The target is the NusG-like N-terminal domain-containing protein, from Bacteria.

Target sequence: MMSPSTPSDLERSDLAREETPSVSDARCVPHWYVVRTRSRHEKVVRDQLIGREVETFLPLVERWSRWKDRRKKVAFPLFPGYCFARFPLVERLRVLNTVGVADLVGMCGRPEPVPDTEIEAIQLLAKTRLQYDPHPFLSEGMEVEVVRGPLAGVRGKLLRKDRMTRLVLAVTLIRQAAIVEVHPADVVHVGHP
Starting binder sequence: QDYLNDESFEQLIRLLERYPPTEAIRLLFRARGFYLNDEQAEILYRVFKIFLRAYEERKRRRQ

Backbone model:
């Protein structure tokens, strides 16, 4: 407990007029904190904390791919390995003793409170869809060359990115254009000719 | 793939040396396939400051 100074007897009576020592009151005030979880335990930790009557928020967002409008994405933790919990620091052991909890994020051994306005902003962010392209360095219209597989050596133009793991190319085979689907690891960008 | 690991925090530190904060966040996420608008990047930066401070403290303690 930090005591900035022992006040003189007169100053001590001024502090007594405040009715209670207020130093420990801050640890009794609930604040939001960041809970670091073991890998892939975010939902398990959320559910256990809720069952222990700790207010908890796990922001989940939906990934969305513009190439496949019918594909429904599974919601994922916006902050993998983390969730948020609201509690007073005097109750921190209840949180820390929860299976899957690694620690509380903070500085110099002290958990850092998250302002309510930041939690509200994260709630808004969690309602959005994140635009996702798993191969951001390959753009539609690029000339690419297939470097592995039965089409190795074939050059084509990237028409679109289909599915999260596949590319659709326009290639010329035997003087005819063909549409082929290849894995991104099997092509390279051909620099501008 | 995870933007909250030590490698990603080091990358963000380097980006912050060259770019404004929201652009640094957009670049970090773009490299992982995510396109962020300005509002999304601002919110993420504010939260990432908490993570980044904690990372830098852990890094100092290991030395």
């Amino acid at each position: 407990m930090m005591s900035p100074s022992t006040p003189s007897d007169l100053e001590r009576s001024d502090l007594a007029r405040e009715e209670t020592p207020s130093v420990s009151d801050a640890r009794c005030v609930p604040h939001w904190y960041v809970v670091r979880t073991r890998s892939r335990h975010e939902k398990v930790v959320r559910d256990q904390l809720i069952g222990r009557e700790v207010e908890t928020f796990l922001p989940l967002v939906e990934r969305w791919s513009r190439w496949k409008d019918r594909r429904k994405k599974v919601a994922f933790p916006l902050f993998p390995g983390y969730c948020f919990a609201r509690f007073p620091l005097v109750e921190r052991l209840r949180v820390l003793n929860t299976v899957g909890v690694a620690d509380l994020v903070g500085m110099c051994g002290r958990p850092e409170p998250v302002p309510d306005t930041e939690i509200e902003a994260i709630q808004l962010l969690a309602k959005t869809r994140l635009q996702y392209d798993p191969h951001p360095f390959l753009s539609e219209g690029m000339e690419v060359e297939v470097v592995r597989g039965p089409l190795a050596g074939v050059r084509g133009k990237l028409l679109r990115k289909d599915r999260m793991t596949r590319l659709v190319l326009a290639v010329t085979l035997i003087r005819q254009a063909a549409i082929v689907e290849v894995h991104p690891a099997d092509v390279v960008h051909v620099g501008h000719p | 793939q995870d933007y909250l690991n030590d490698e990603s925090f080091e990358q963000l530190i380097r980006l912050l040396e060259r770019y404004p904060p929201t652009e640094a966040i957009r670049l970090l996420f773009r490299a992982r396939g995510f396109y962020l608008n300005d509002e999304q990047a601002e919110i993420l930066y504010r939260v990432f400051k908490i993570f980044l401070r904690a990372y830098e403290e852990r890094k100092r303690r290991r030395q």

Everything below, structures and outcomes alike, was computed: a structure prediction model's score for the interface set each verdict, and no assay was run.

The first step made the mutations L4F/F29Y in the binder. Leu4, in a loop near the start of the chain, lay against the target's Phe79 and Tyr82, while Phe29, in helix 2, had no lasting contact with the target. With both mutations in place, predicted affinity for the target rose, and the double mutant became the reference. Phe4 now packed on Phe79 and Pro80 and paired backbone to backbone with Pro80. Tyr29 hydrogen-bonded to the backbone of Leu78, a bond that binder Tyr3 had made before. A likely reason is that both new side chains suit this greasy edge, with Tyr adding a hydroxyl that can hydrogen-bond.

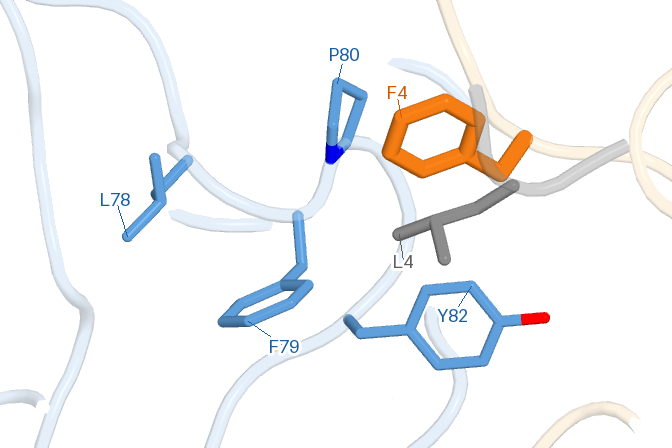
Close-up of L4F, with the old side chain in gray, the new one in orange and target residues Leu78, Phe79, Pro80 and Tyr82 in blue. Here and below, any dashes link polar atoms that lie close in one sampled model; the text goes by what most predictions agree on, which may be fewer bonds.

The next step was A31E/V47I. Ala31, in helix 2, only grazed target residues Pro136 and Phe137; Val47, in helix 3, sat against Phe79 and Phe84. Modelled binding was better than that of the reference, so these mutations were carried forward too. Ile47 kept both contacts and added Ile122, while Glu31 still made only slight contact with Pro136. The extra carbon of Ile probably fills the greasy pocket a little better, though the pair was never split.

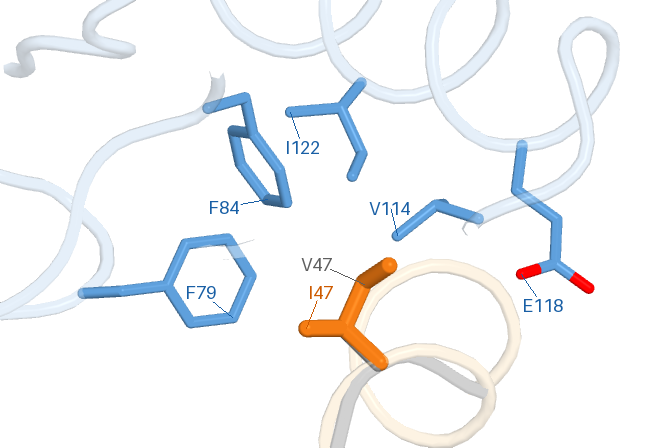
Close-up of V47I, with target residues Phe79, Phe84, Val114, Glu118 and Ile122.

Then came Y29R/L44N. Tyr29 held the backbone of Leu78, and Leu44, in helix 3, packed on Leu78, Phe79 and Leu125. Carrying these mutations, the complex was predicted to be far less stable than the reference, which therefore stayed. The model gave no trustworthy bound pose, so new contacts cannot be read. One plausible cause is the polar amide of Asn44 replacing a greasy side chain among greasy neighbors, but Y29R may also have contributed.

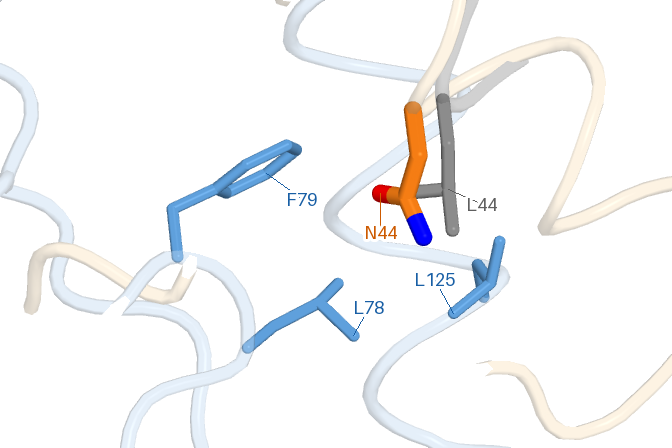
Close-up of L44N, laid onto the earlier design's pose, with target residues Leu78, Phe79 and Leu125.

F4I/R30G followed. Phe4 covered Phe79 and Pro80, and Arg30, in helix 2, made only glancing contact with Pro136. The target was predicted to be bound far worse than by the reference, and neither mutation was kept. Ile4 still touched Pro80 but no longer Phe79, and Gly30 stayed at the margin. The loss of the aromatic ring at position 4 may have hurt; so may glycine, which tends to loosen a helix.

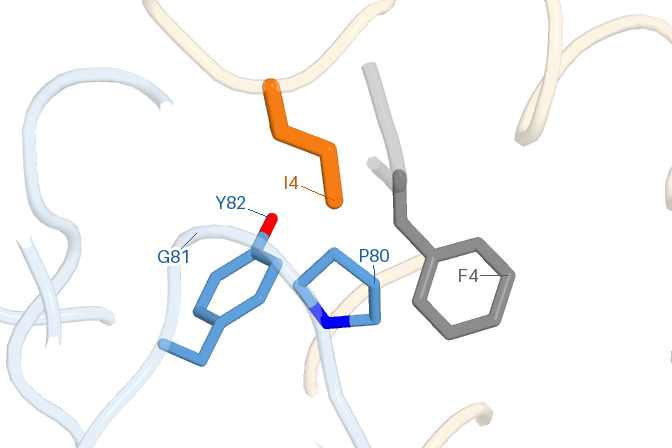
Close-up of F4I, with the old binder laid onto the new pose and target residues Pro80, Gly81 and Tyr82.

Another step tried D2E/Y29L. Asp2, in the first loop, formed a salt bridge with the target's Arg63 and touched Phe76; Tyr29 bonded to the backbone of Leu78. The mutations rendered the binder much less sticky toward the target, by prediction, and the reference was unchanged. Glu2 hydrogen-bonded to Ser39 instead of bridging to Arg63, and Leu29 had no lasting contact. Leu has no polar group in its side chain to replace Tyr29's hydrogen bond, which may be part of the cause.

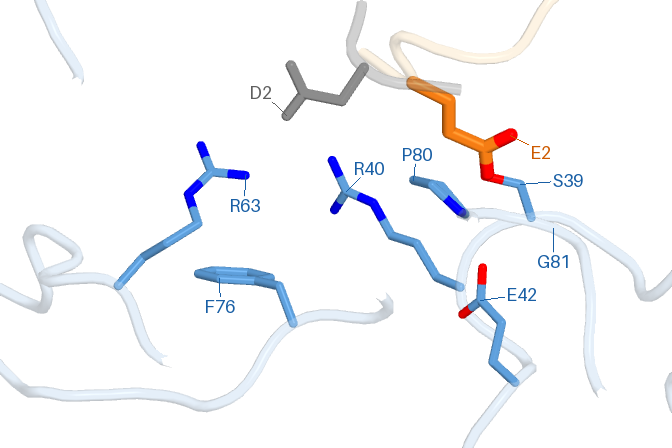
Close-up of D2E, with target residues Ser39, Arg40, Glu42, Arg63, Phe76, Pro80 and Gly81.

L44Q/I47F changed two neighbors in helix 3. Leu44 lay on Leu78, Phe79 and Leu125, and Ile47 on Phe79, Phe84 and Ile122. The predicted effect was strongly unfavorable for binding, so the reference held its place. Again no dependable pose came out, and the contacts cannot be compared. Gln44, like Asn44 earlier, would put a polar group against a greasy surface, a reasonable suspect; the part played by Phe47 is unknown.

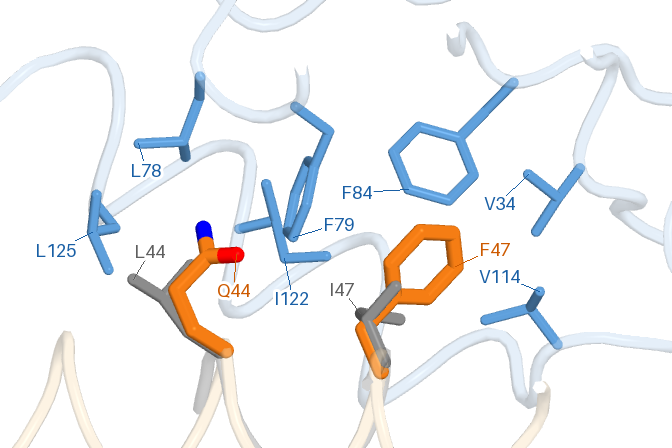
Close-up of I47F and L44Q, laid onto the earlier design's pose, with target residues Val34, Leu78, Phe79, Phe84, Val114, Ile122 and Leu125.

The step after that was G33V/F51W. Gly33, in a loop, paired backbone to backbone with the target's Asp133; Phe51, in helix 3, packed on Val34, Phe79 and Tyr82. Predicted affinity for the target fell, and both mutations were dropped. Yet Val33 kept its pairing and added contacts with Arg66 and Tyr132, and Trp51 kept all its contacts and added Val105. The local contacts do not explain the drop.

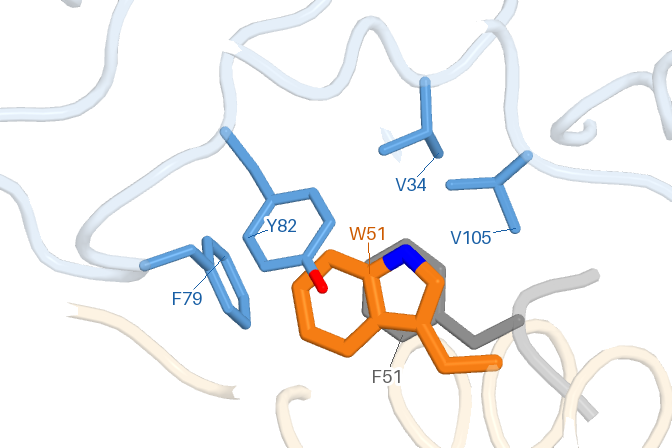
Close-up of F51W, with target residues Val34, Phe79, Tyr82 and Val105.

Y35S/Q40V came next. Tyr35, in a loop, paired backbone to backbone with Gln131 and packed on Gln131 and Asp133, while Gln40, in helix 3, lay on Leu125. Modelled binding was worse than that of the reference, which was retained. Ser35 lost the backbone pairing and only brushed Asp133; Val40 still met Leu125. The lost pairing may account for some of the decline, although Q40V was present as well.

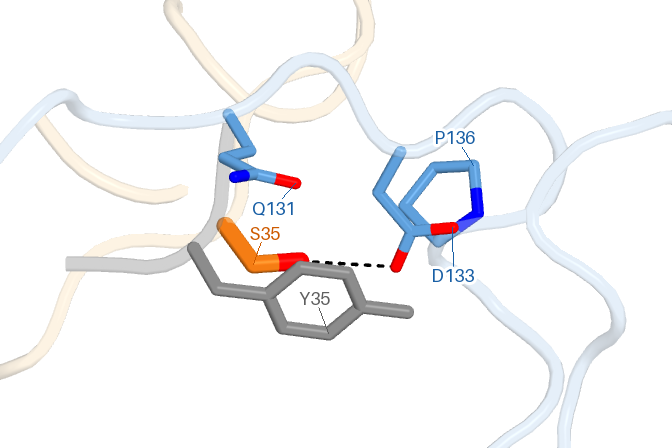
Close-up of Y35S, with target residues Gln131, Asp133 and Pro136.

Position 35 changed again in Y35N/F51M, starting from the same Tyr35 and Phe51 contacts. The complex was predicted to be about as stable as the reference, and the mutations were not carried forward. Asn35 kept the backbone pairing with Gln131 but not the packing, and Met51 still covered Phe79 and Tyr82, though not Val34. Met is also greasy, which may be why it could stand in for Phe.

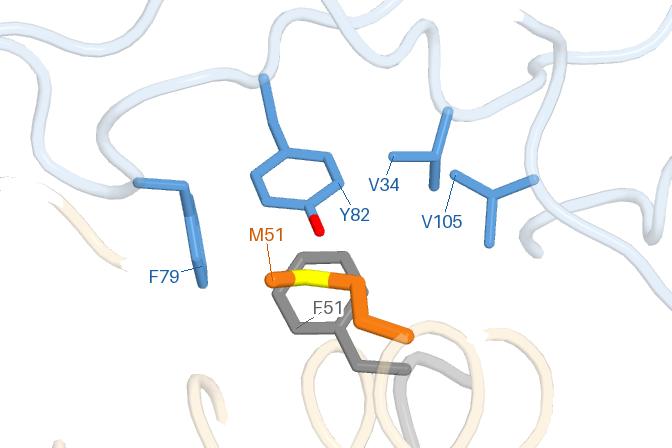
Close-up of F51M, with target residues Val34, Phe79, Tyr82 and Val105.

With F34M/L36I, the changes moved to the loop before helix 3. Phe34 packed on Val61, Arg63, Leu130 and Tyr132, and Leu36 on Leu130. By prediction, the target would be bound about as well as by the reference, which stayed in use. Met34 made only light contact with Leu130, Gln131 and Tyr132, whereas Ile36 kept Leu130. Why so much lost packing at position 34 cost so little is not clear from the contacts.

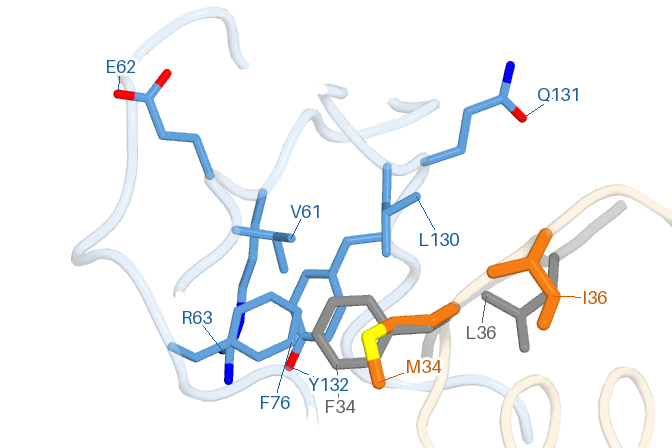
Close-up of F34M and L36I, with target residues Val61, Glu62, Arg63, Phe76, Leu130, Gln131 and Tyr132.

F4W/F51V altered two greasy positions at once: Phe4, on Phe79 and Pro80, and Phe51, on Val34, Phe79 and Tyr82. The binder was predicted to be neither noticeably more nor less sticky toward the target, and the reference did not change. Trp4 kept only Pro80, and Val51 only Tyr82. Both replacements are still greasy, and Trp4 is still aromatic, which may be why the loss of contacts was tolerated.

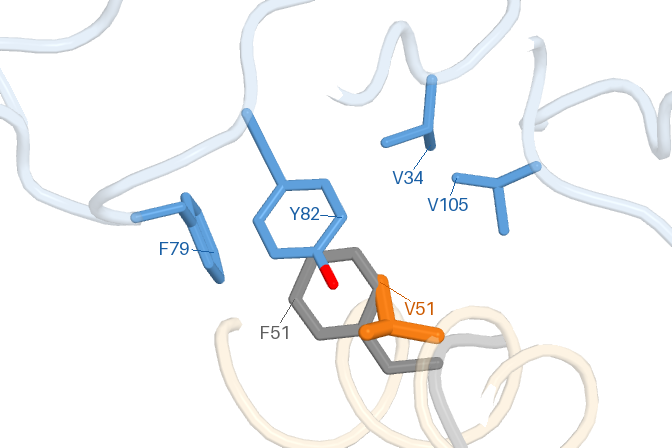
Close-up of F51V, with target residues Val34, Phe79, Tyr82 and Val105.

Q1F/F51W brought Trp back to position 51, this time beside a change at Gln1, which barely reached the target's Arg40. The predicted effect was strongly unfavorable for binding, and the reference remained. Phe1 was as peripheral as Gln1, and Trp51 again kept Val34, Phe79 and Tyr82 and gained Val105. Trp51 has now appeared in two weaker pairs; its bulk may be a problem, but the listed contacts do not show one.

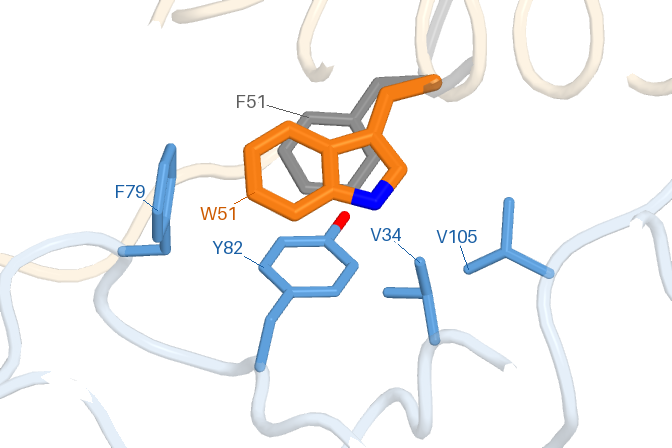
Close-up of F51W, with target residues Val34, Phe79, Tyr82 and Val105.

E31R/A54V paired two lightly engaged positions. Glu31 grazed Pro136, and Ala54, in helix 3, made slight contact with Val105, Gly106 and Met107. Predicted affinity for the target held about level, so the mutations were set aside. Arg31 stayed marginal, touching Pro136 and Phe137, while Val54 packed properly on its three neighbors. Elsewhere Ile43 lost Leu125 and Glu57 lost Cys108, which may have offset that gain.

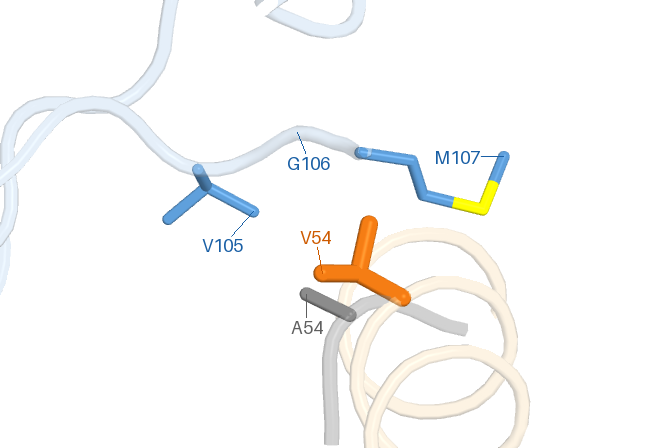
Close-up of A54V, with target residues Val105, Gly106 and Met107.

In I50R/F51L, both mutations fell in helix 3. Ile50 packed on Glu112 and Val114, and Phe51 on Val34, Phe79 and Tyr82. Modelled binding was better than that of the reference, and the pair was carried forward. Arg50 kept its packing and formed salt bridges with Glu112 and Glu118; Leu51 packed on Tyr82 and Val105. Positive Arg50 facing two negative residues offers a natural explanation, though Leu51 came with it and its share is unknown.

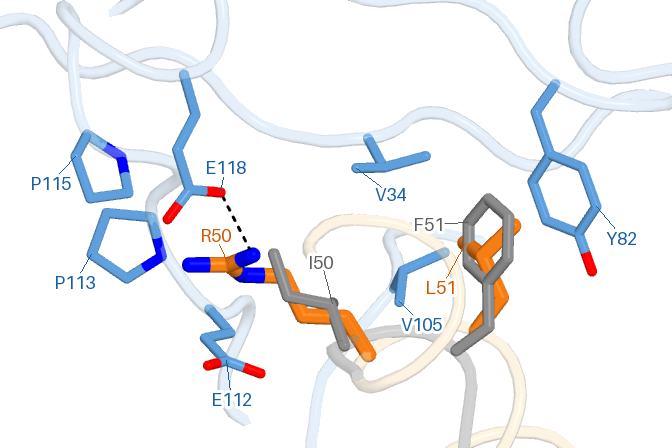
Close-up of I50R and F51L, with target residues Val34, Tyr82, Val105, Glu112, Pro113, Pro115 and Glu118.

Y35T/L44I was tested on this new reference, where Tyr35 also hydrogen-bonded to Asp133 and Leu44 packed on Leu78, Phe79 and Leu125. The complex was predicted to be about as stable as the reference, which was kept. Thr35 held on to the backbone pairing with Gln131 alone, and Ile44 to Phe79 and Leu125. Ile is as greasy as Leu, a likely reason position 44 accepted it.

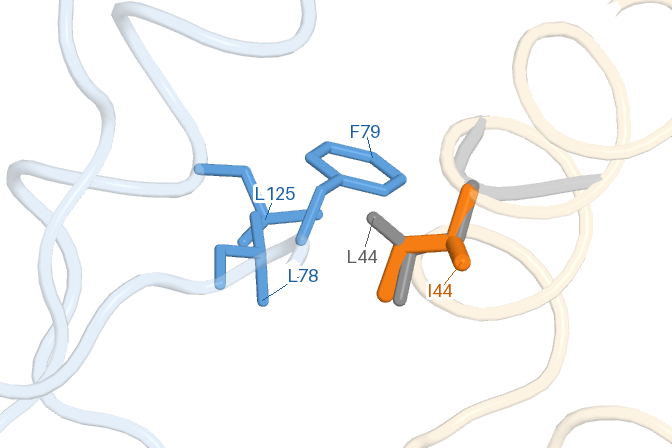
Close-up of L44I, with target residues Leu78, Phe79 and Leu125.

Q1S/D2I changed the start of the chain. Gln1 had no lasting contact, and Asp2 formed a salt bridge with Arg63. The target was predicted to be bound about as well as by the reference, so the mutations were not adopted. Ser1 remained free of the target, while Ile2 gave up the salt bridge and packed on Phe76. That greasy contact may have made up for the lost charge pair.

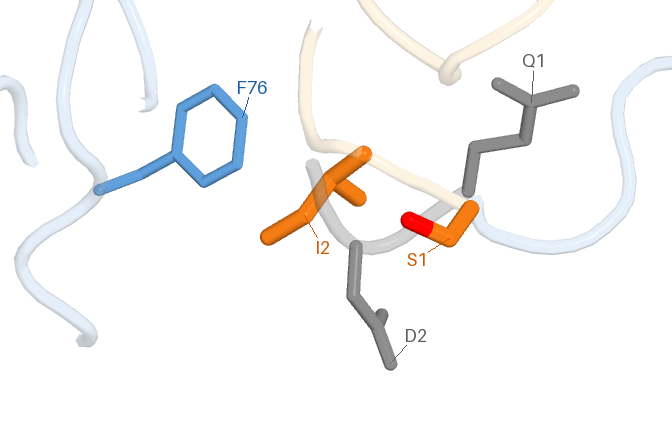
Close-up of D2I and Q1S, with the old binder laid onto the new pose and target residue Phe76.

The best design overall is therefore the reference set by I50R/F51L. It carries L4F, F29Y, A31E, V47I, I50R and F51L, and is predicted to bind far better than the starting binder.

Final binder sequence: QDYFNDESFEQLIRLLERYPPTEAIRLLYRERGFYLNDEQAEILYRIFKRLLRAYEERKRRRQ

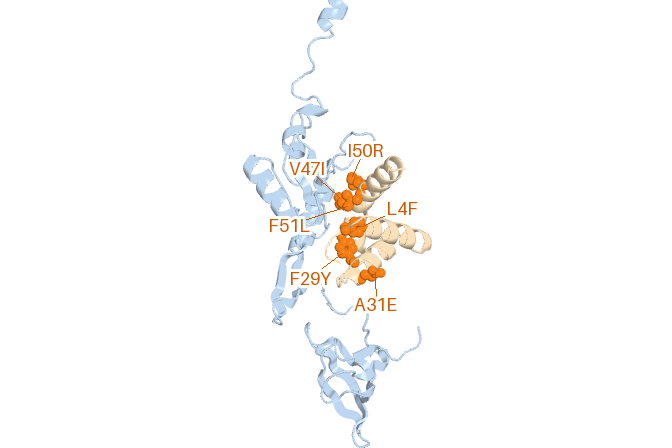
The whole final complex, with the target in pale blue, the binder in pale orange and the side chains that differ from the start as orange spheres.

What does this target want from a binder? The predictions favor a greasy face on helix 3. Position 44 should be Leu or Ile, set against Phe79 and Leu125; Asn and Gln there both belonged to pairs that fell badly. Position 47 suits Ile, against Phe79, Phe84 and Ile122. Position 51 accepts Leu, Met or Val in the pairs tried, but Trp is best avoided, since both pairs containing it lost ground.

Beside that face, Arg at position 50 is favored where it can meet Glu112 and Glu118. At the edge, position 4 seems to want an aromatic side chain near Pro80, and position 29 a Tyr that can reach the backbone of Leu78. The evidence against Ile4, Arg29 and Leu29 is shared with their partner mutations.

In the loop before helix 3, the backbone pairing of position 35 with Gln131 looks worth keeping: Asn and Thr kept it and held level, while Ser, alongside Q40V, lost it and fell. Positions 1, 2, 31, 34 and 36 tolerated at least some replacements, so they are weaker places to look for gains.